The target was a SnoaL-like domain-containing protein from Pseudomonadota. The site considered here was made up of helices, strands and adjoining loops, with a mixture of aromatic, aliphatic and charged side chains.

Target sequence: MNVIKKRFLVGFCLLSITSIVAAKDLTPRNLTQEEENRALVINFYDNFFNKHQVDVATKTLAEDYKQHNPYVPDGRSPAITYFEGFFKENPQSSAKIIRSSVDGDIVWLHVHSKVNNDDLGKAVVDIFRVKDGKIVEHWDVIQNVPEHAENSNTMF

The binder was a 122-residue nanobody, which started as: QVQLQESGGGLVQAGGSLRLSCAASGTLSSKYSAGWYRQAPGKERELVAGIYRNGSTSYADSVKGRFTISRDNAKNTVYLQMNSLKPEDTAVYYCAVFERDPDNMYIFRLYWGQGTQVTVSS

Predicted starting complex, target first:
């Protein structure tokens, strides 16, 4: 007579998932410096892209600033050269700052960019690094404003 | 890829004339902007003359009335006619071409030529 002992193991499985929350670096923010960084970028951006004053770049862009847009070369001189021509061709071009944010040395702009007054334009996020009172680095993300949208809220 | 080759530089006496040419090789969009820049020793490169996609032109104040930029789209060639040359016009002259997205100011490619020396003797 074969006695099969089947133990149904009702294991009380204490899954103690201990989430070790790493302590964040809570280095105090320098809110005065952050606001200076944000103001520097906003002032540069408006003068350059809305007033077409390309010479402001000689004061604010670092000569060797690093560019992360894959279609734009590094450095101040190419940017001045390109935009001198672009603004002469497109005197109504604009890049309206919708909102901005700053965190440390990084400034974020949400922008409505238009080639002329009739353009639906682009939604742009421009990102800048500021060091020693100069813009030293730039990134962007660009999305077309479509003719048709599934909502009425706009991209701005 | 676009390559630019300048020609027409050289030595000329003050009051003389030169015509610079900038030939583009490779694939270039049907309309482009171009410019002539110059750089004297110890100076920053400066725009001398520009010709834009819509055909409009611009000139530095120092060359207005003496220099004329033009373009032959069939030959992909940009010209700078330089008249009434002065010793102050002595520099290396560079051609630049801008290939861009007409609908996005943040998308462009910039091509430079190798430069051609212009020397104006007094």
């Amino acid at each position: 007579m074969n006695v099969i002992k089947k133990r149904f193991l009702v294991g009380f499985c204490l899954l103690s998932i201990t989430s070790i929350v790493a302590a964040k670096d809570l280095t105090p923010r320098n809110l005065t410096q952050e606001e200076e960084n944000r103001a520097l970028v906003i002032n540069f951006y408006d003068n350059f892209f809305n007033k077409h004053q390309v010479d402001v770049a000689t004061k604010t862009l670092a000569e060797d600033y690093k560019q992360h847009n894959p279609y734009v070369p590094d450095g101040r001189s190419p940017a001045i050269t390109y935009f001198e021509g672009f603004f002469k061709e497109n005197p109504q071009s604009s890049a309206k700052i919708i909102r901005s944010s700053v965190d440390g040395d990084i400034v974020w702009l949400h922008v409505h960019s238009k080639v002329n007054n009739d353009d639906l334009g682009k939604a742009v996020v421009d990102i800048f690094r500021v060091k020693d009172g100069k813009i030293v680095e730039h990134w962007d993300v660009i999305q077309n404003v479509p003719e048709h949208a599934e909502n009425s809220n706009t991209m701005f | 890829q676009v390559q630019l080759q300048e020609s027409g530089g050289g030595l000329v006496q003050a009051g003389g004339s030169l015509r610079l040419s900038c030939a583009a090789s490779g694939t270039l969009s049907s309309k482009y902007s171009a410019g002539w820049y110059r750089q004297a020793p110890g100076k920053e490169r400066e725009l001398v003359a520009g010709i834009y996609r819509n055909g409009s032109t611009s000139y530095a104040d120092s060359v207005k009335g003496r220099f004329t930029i033009s373009r032959d789209n069939a030959k992909n060639t940009v010209y700078l006619q330089m008249n009434s040359l002065k010793p102050e016009d002595t520099a290396v002259y560079y051609c630049a071409v801008f290939e861009r997205d007409p609908d996005n100011m943040y998308i462009f490619r910039l091509y430079w030529g190798q430069g051609t020396q212009v020397t104006v003797s007094s």

All structures and changes in binding described here came from computation, and none was checked by experiment. Residues are numbered sequentially along each chain, not by an antibody scheme. Each variant was built on and compared with the best design so far, called the incumbent.

The Tyr52Leu + Phe98Tyr + Arg109Ser + Leu110Asp variant was expected to bind less tightly than the starting design. It removed an aromatic ring from CDR2 and made CDR3 more negative. Neither design could be placed reliably on the target, so no contacts explained the decline. The starting design remained the incumbent.

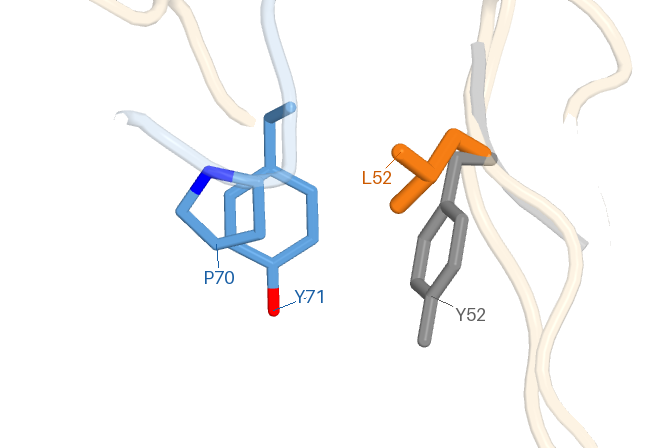
Tyr52Leu near target Pro70 and Tyr71, with the old binder laid onto the new pose, the old side chain in gray, the new one in orange and target residues in blue. The close-ups each come from a single predicted structure, whose polar contacts are dashed; the text goes by what most predictions agree on, which may be fewer bonds.

With Asp101Val + Tyr106Arg + Ile107Gln + Leu110Val included, the binder was predicted to outbind the incumbent. These CDR3 mutations gave the first well-defined complex. Arg106 formed a salt bridge with target Asp126, hydrogen bonded to Tyr45 and lay against Val124 and Ile142. Arginine plausibly suited this spot because its long chain could cross nonpolar surface and deliver a positive charge to the acid. On the target's loop, Tyr71 met binder Gln107 and Pro73 met binder Val110, while binder Val101 had no steady partner. No mutation could be credited alone, and all four were carried forward.

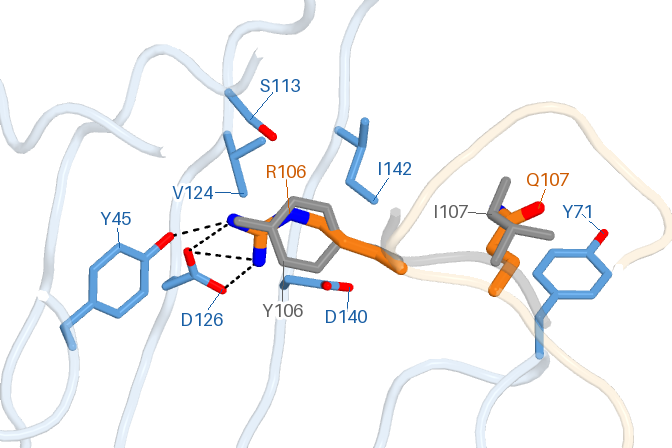
Tyr106Arg and Ile107Gln among target Tyr45, Tyr71, Val124, Asp126 and Ile142.

According to the model, Ser33Asn + Arg100Pro left binding about the same. In CDR1, position 33 exchanged a glancing contact with target Glu89 for equally faint ones with Tyr82, Gly85 and Phe86. Pro100 kept little of the arginine's contact with target Tyr82, but new interactions elsewhere, including binder Val101 against target Tyr71, may have compensated. The pair was not adopted.

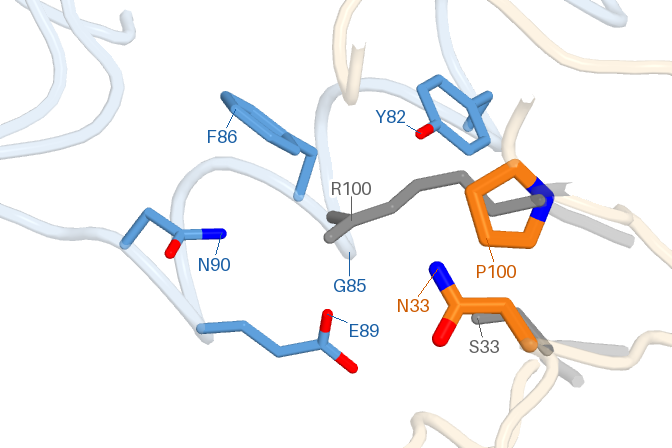
Arg100Pro and Ser33Asn beside target Tyr82, Gly85, Phe86 and Glu89.

For Val110Asp, the predicted direction of binding was sharply downward. The binder's valine had rested against target Pro73, and with aspartate there the complex was no longer well defined. As a lone mutation, this had a fairly direct reading: a carboxylate probably paid a price for shedding water beside a proline ring that offered it no hydrogen bond. Val110 stayed.

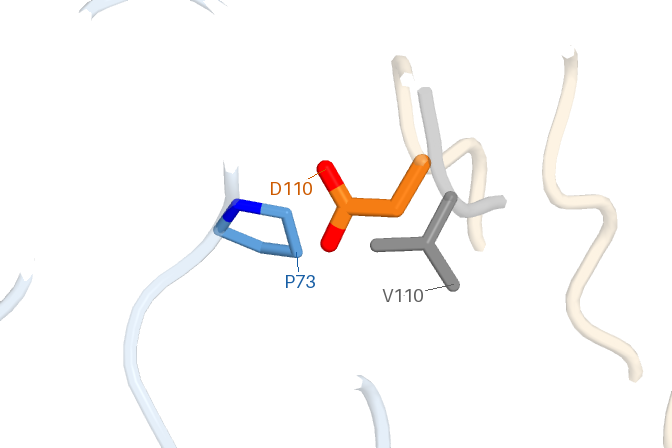
Val110Asp next to target Pro73.

The computed binding outlook for Asn54Lys + Ser58Leu + Arg106Leu was strongly negative, and the variant had no reliable placement. In the incumbent's CDR2, Asn54 had made a backbone hydrogen bond to target Glu89, while Ser58 only grazed the target. Leucine at 106 could reproduce neither the salt bridge to target Asp126 nor the hydrogen bond to Tyr45. That loss was a likely cause, although it was not isolated. All three mutations were discarded.

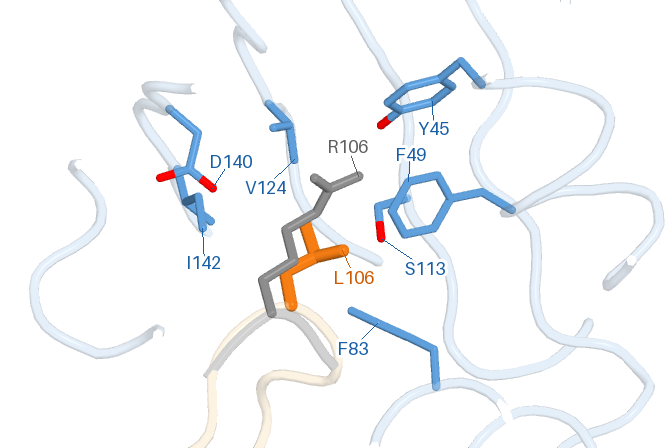
Arg106Leu amid target Tyr45, Phe49, Phe83, Val124 and Ile142.

Introducing Met105Tyr into CDR3 increased the predicted affinity. Methionine had leaned on target Phe86. Tyrosine kept that contact, reached target Val115 and Lys122, and hydrogen bonded to Ser113 and the backbone of Lys114, while its own backbone bonded to target Tyr82. A ring tipped with a hydroxyl apparently suited a space with both nonpolar walls and polar partners. Nearby, binder Gln107 gained a hydrogen bond to target Asn69. This variant became the incumbent.

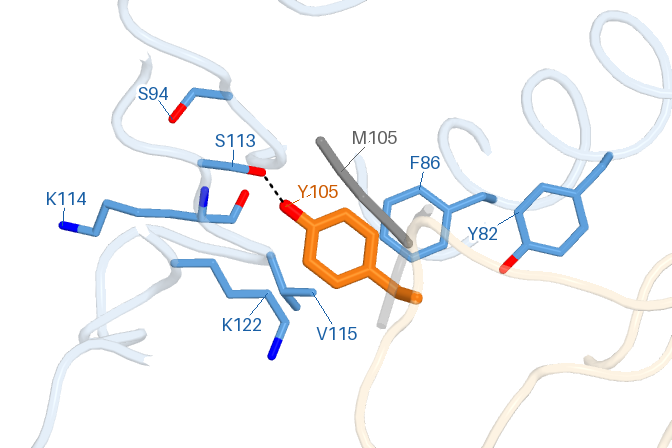
Met105Tyr with target Tyr82, Phe86, Ser113, Lys114, Val115 and Lys122.

The Arg53Thr + Asn54Gln + Tyr105Glu + Phe108Asn variant was expected to bind far less tightly than the incumbent. Binder Arg53 and Asn54 had both engaged target Glu89. Binder Phe108 had covered target Val72, Pro73, Pro78 and Tyr82, with a backbone-to-backbone hydrogen bond to Tyr71. Exchanging the rings at 105 and 108 for smaller polar groups probably removed much of the buried surface, though the CDR2 mutations may also have contributed. No dependable complex emerged, and the variant was dropped.

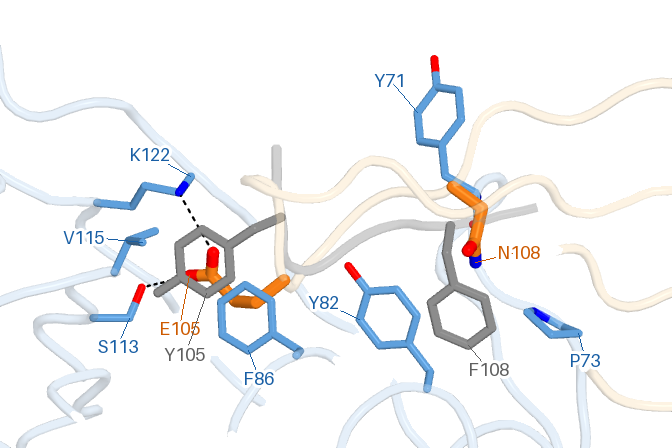
Tyr105Glu and Phe108Asn with target Tyr71, Pro73, Tyr82, Phe86 and Val115.

With Ser58Arg + Arg100Pro + Asn104Glu in place, the binder was predicted to track the incumbent closely. Arg58 turned a marginal contact into a salt bridge with target Glu84, and Glu104 paired with target Lys122, which the asparagine had simply touched. Pro100, however, gave up a salt bridge to target Glu89 and contact with Phe86. Gains and losses may have cancelled, and the incumbent stood.

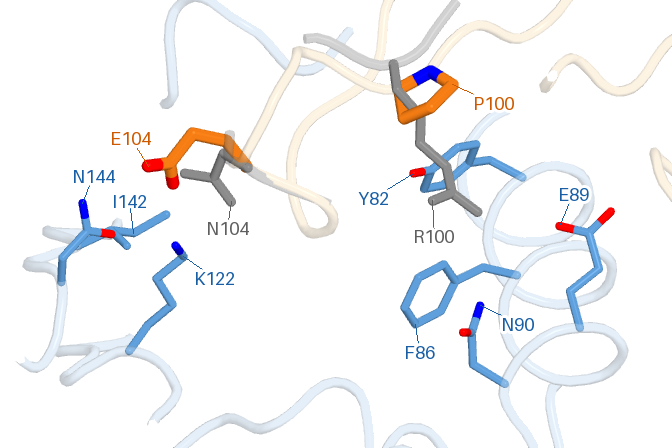
Arg100Pro and Asn104Glu near target Tyr82, Phe86, Glu89 and Lys122.

In the model, Tyr52Phe + Arg53Gln + Arg106Lys weakened the interface. Phe52 lacked the tyrosine's hydrogen bond to target Glu84, while Gln53 preserved the contacts with target Glu89. Lys106 still reached target Tyr45 and Asp126, but lay against Phe49 and Phe83 instead of Val124 and Ile142. Keeping that salt bridge was thus not enough to maintain predicted binding, although the loss could not be assigned to lysine alone. The variant was set aside.

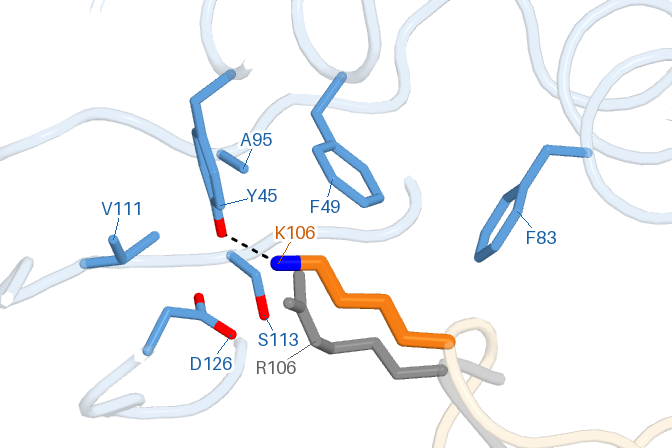
Arg106Lys among target Tyr45, Phe49, Phe83 and Asp126.

For Arg53Glu + Ser56Arg + Tyr105Val, computed binding moved steeply downward, and the binder's position became uncertain. Valine was presumably too short to replace Tyr105, and it had no hydroxyl for target Ser113. The other mutations risked repulsion between like charges, since binder position 53 had adjoined target Glu89 and position 56 had brushed target Lys88. None was kept.

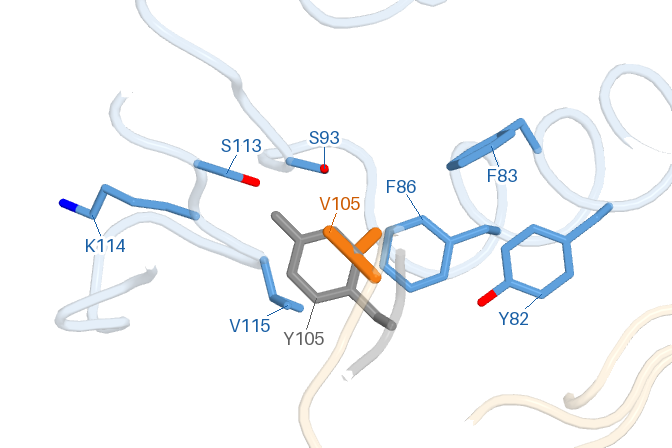
Tyr105Val with target Tyr82, Phe83, Phe86, Ser113 and Val115.

The predicted outlook for Arg53Ser + Arg100Pro + Pro102Gly was roughly neutral. Ser53 added a side-chain hydrogen bond to target Glu89, whereas Pro100 lost the salt bridge to that residue and only skimmed target Tyr82. Binder position 102 had no lasting contact as either proline or glycine. The incumbent was unchanged.

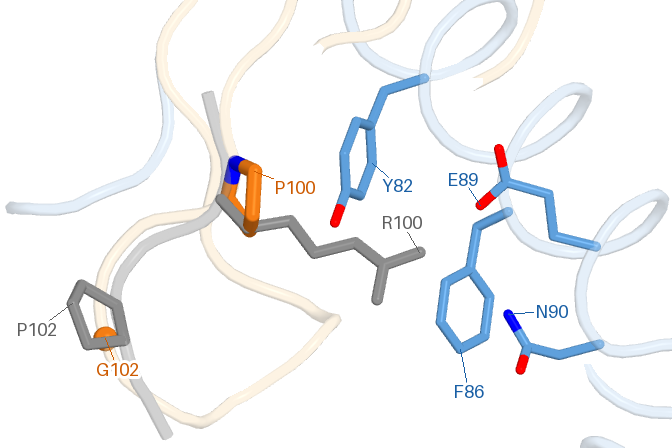
Arg100Pro and Pro102Gly with target Tyr82, Phe86, Glu89 and Asn90.

Introducing Tyr52Phe + Ser58Arg + Phe108Tyr raised the modelled affinity. Arg58 bridged two target acids, Asp55 and Glu84. Tyr108 retained the phenylalanine's contacts and added a hydrogen bond to the backbone of target Ala79. Phe52 lost its hydrogen bond to target Glu84 but extended onto Thr81. Meanwhile target Glu89 exchanged its bonds to the CDR2 backbone for a salt bridge with binder Arg53. The new polar interactions offered a reasonable explanation, and the three mutations entered the incumbent together.

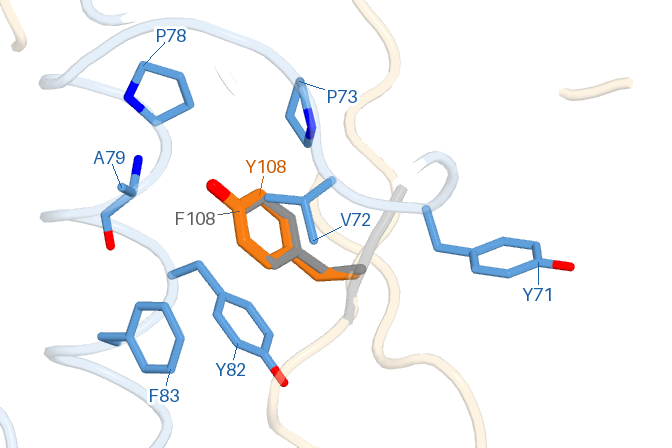
Phe108Tyr beside target Tyr71, Val72, Pro73, Pro78, Ala79 and Tyr82.

The Asn104Glu variant was expected to bind about as well as the incumbent. Simple contact with target Lys122 again became a salt bridge, this time without other mutations. An ion pair must repay the cost of taking both charges partly out of water, and this one perhaps only broke even. The binder kept Asn104.

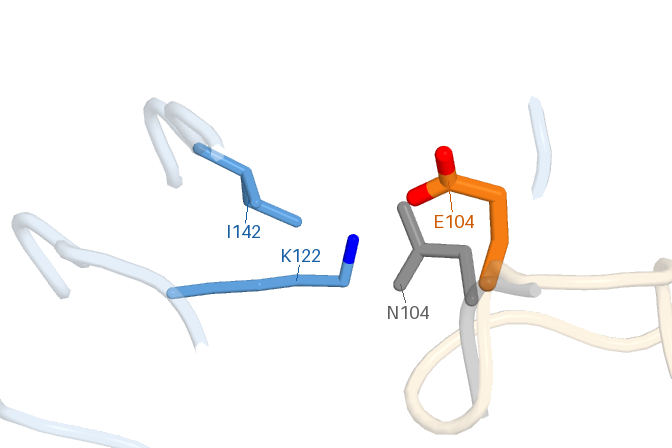
Asn104Glu near target Lys122 and Ile142.

With Arg53Ser + Pro102Gly included, the binder was predicted to outbind the incumbent by a wide margin. Ser53 replaced the salt bridge to target Glu89 with a hydrogen bond. Gly102 made no steady contact, but its flexibility may have let CDR3 settle: binder Asp103 traded a backbone hydrogen bond for a salt bridge with target Lys122, and binder Tyr108 closed onto target Ala79. These shifts did not fully explain so large a gain. The same pair had been neutral alongside Arg100Pro on an earlier incumbent, which suggested that its value depended on context. Both mutations were carried forward.

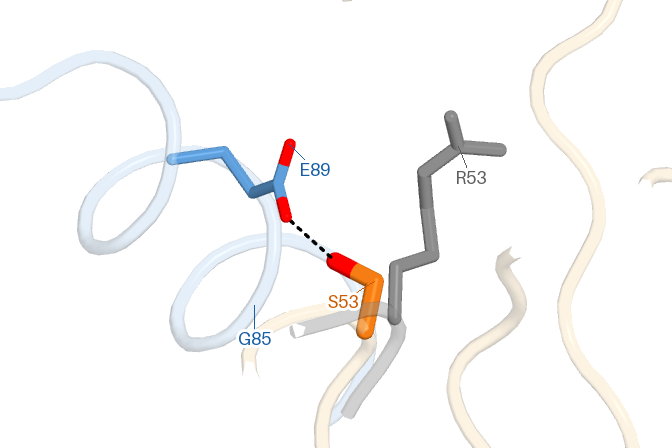
Arg53Ser beside target Gly85 and Glu89.

The model indicated that Phe52Asn + Tyr108Asn greatly weakened the interface, leaving no trustworthy arrangement of the two proteins. Phe52 had lain along target Thr81, Glu84, Gly85 and Lys88, and Tyr108 had covered the patch around target Pro73 and Pro78. Asparagine was probably too small and polar to stand in for these rings. Neither mutation was retained.

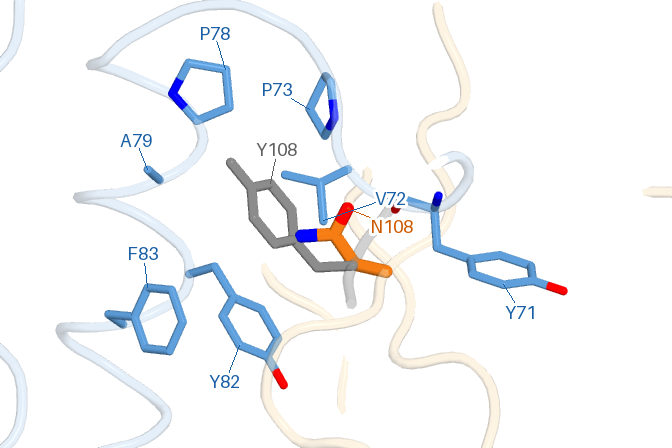
Tyr108Asn with target Val72, Pro73, Pro78, Ala79 and Tyr82.

For Lys31His + Phe52His + Ser53Ala, the predicted direction of binding was upward. His52 preserved the ring contacts along the helix and restored a hydrogen bond to target Glu84. Ala53 lost the serine's bond to target Glu89, suggesting that it was dispensable, and position 31 in CDR1 remained peripheral. Binder Ser56 also settled against target Lys88. Histidine's combination of a flat ring and a hydrogen-bond donor may have helped, but it was not tested alone. All three mutations were adopted.

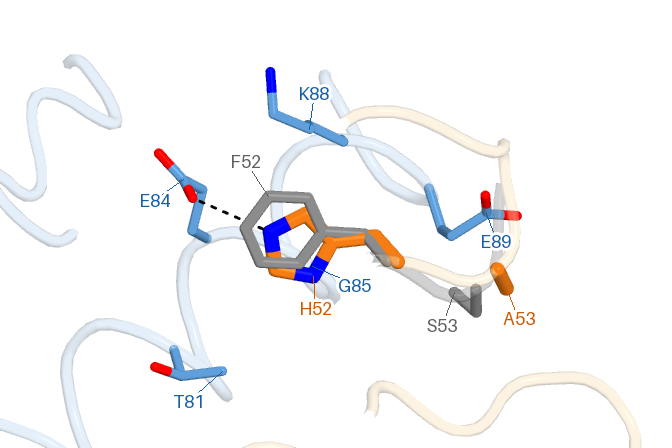
Phe52His and Ser53Ala along target Thr81, Glu84, Gly85, Lys88 and Glu89.

The Arg58Gln + Asp103Tyr + Tyr108Leu variant was expected to bind much less tightly than the incumbent, and it could not be positioned with confidence. It removed the charges that had paired with target Asp55, Glu84 and Lys122. Leucine at 108, though hydrophobic, also lacked the tyrosine's broad face and hydroxyl. Any of these losses could have mattered, and the variant was rejected.

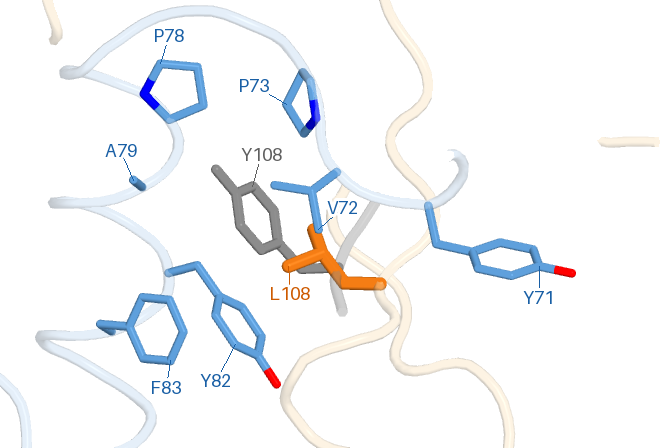
Tyr108Leu among target Tyr71, Val72, Pro73, Pro78, Ala79 and Tyr82.

The best design overall therefore carried Lys31His + Tyr52His + Arg53Ala + Ser58Arg + Asp101Val + Pro102Gly + Met105Tyr + Tyr106Arg + Ile107Gln + Phe108Tyr + Leu110Val. Its interface was modelled with confidence, and its predicted binding was far better than that of the starting design.

Final sequence: QVQLQESGGGLVQAGGSLRLSCAASGTLSSHYSAGWYRQAPGKERELVAGIHANGSTRYADSVKGRFTISRDNAKNTVYLQMNSLKPEDTAVYYCAVFERVGDNYRQYRVYWGQGTQVTVSS

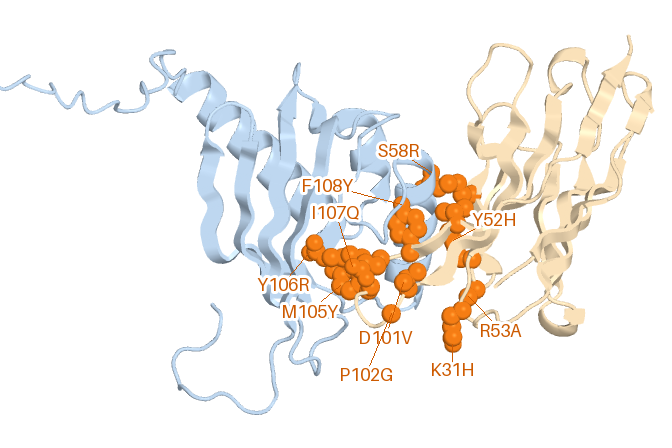
The whole final complex, with the target in pale blue, the binder in pale orange and side chains that differ from the start as orange spheres.

Taken together, the predictions favored an interface centered on binder positions 105 to 108 in CDR3. Position 105 was best served by tyrosine, with its ring against target Phe83, Phe86 and Val115 and a hydrogen bond to Ser113. Arginine at 106 reached target Asp126 and Tyr45, glutamine at 107 bonded to target Asn69, and an aromatic residue at 108, tyrosine in the best design, covered the target's proline-containing patch. Support came from binder Phe98, Arg100, Val101 and Asn104, from Asp103 facing target Lys122, and from framework Tyr37 bonded to target Ser77.

In CDR2, the predictions favored a ring able to hydrogen bond at 52 and arginine at 58 for target Asp55 and Glu84. A small residue at 53 together with glycine at 102 in CDR3 helped in the later background. The predictions argued against aspartate at 110 and, from combined mutations only, against replacing Arg106 or removing the rings at 52, 105 and 108. An extra salt bridge at 104 brought no predicted benefit by itself.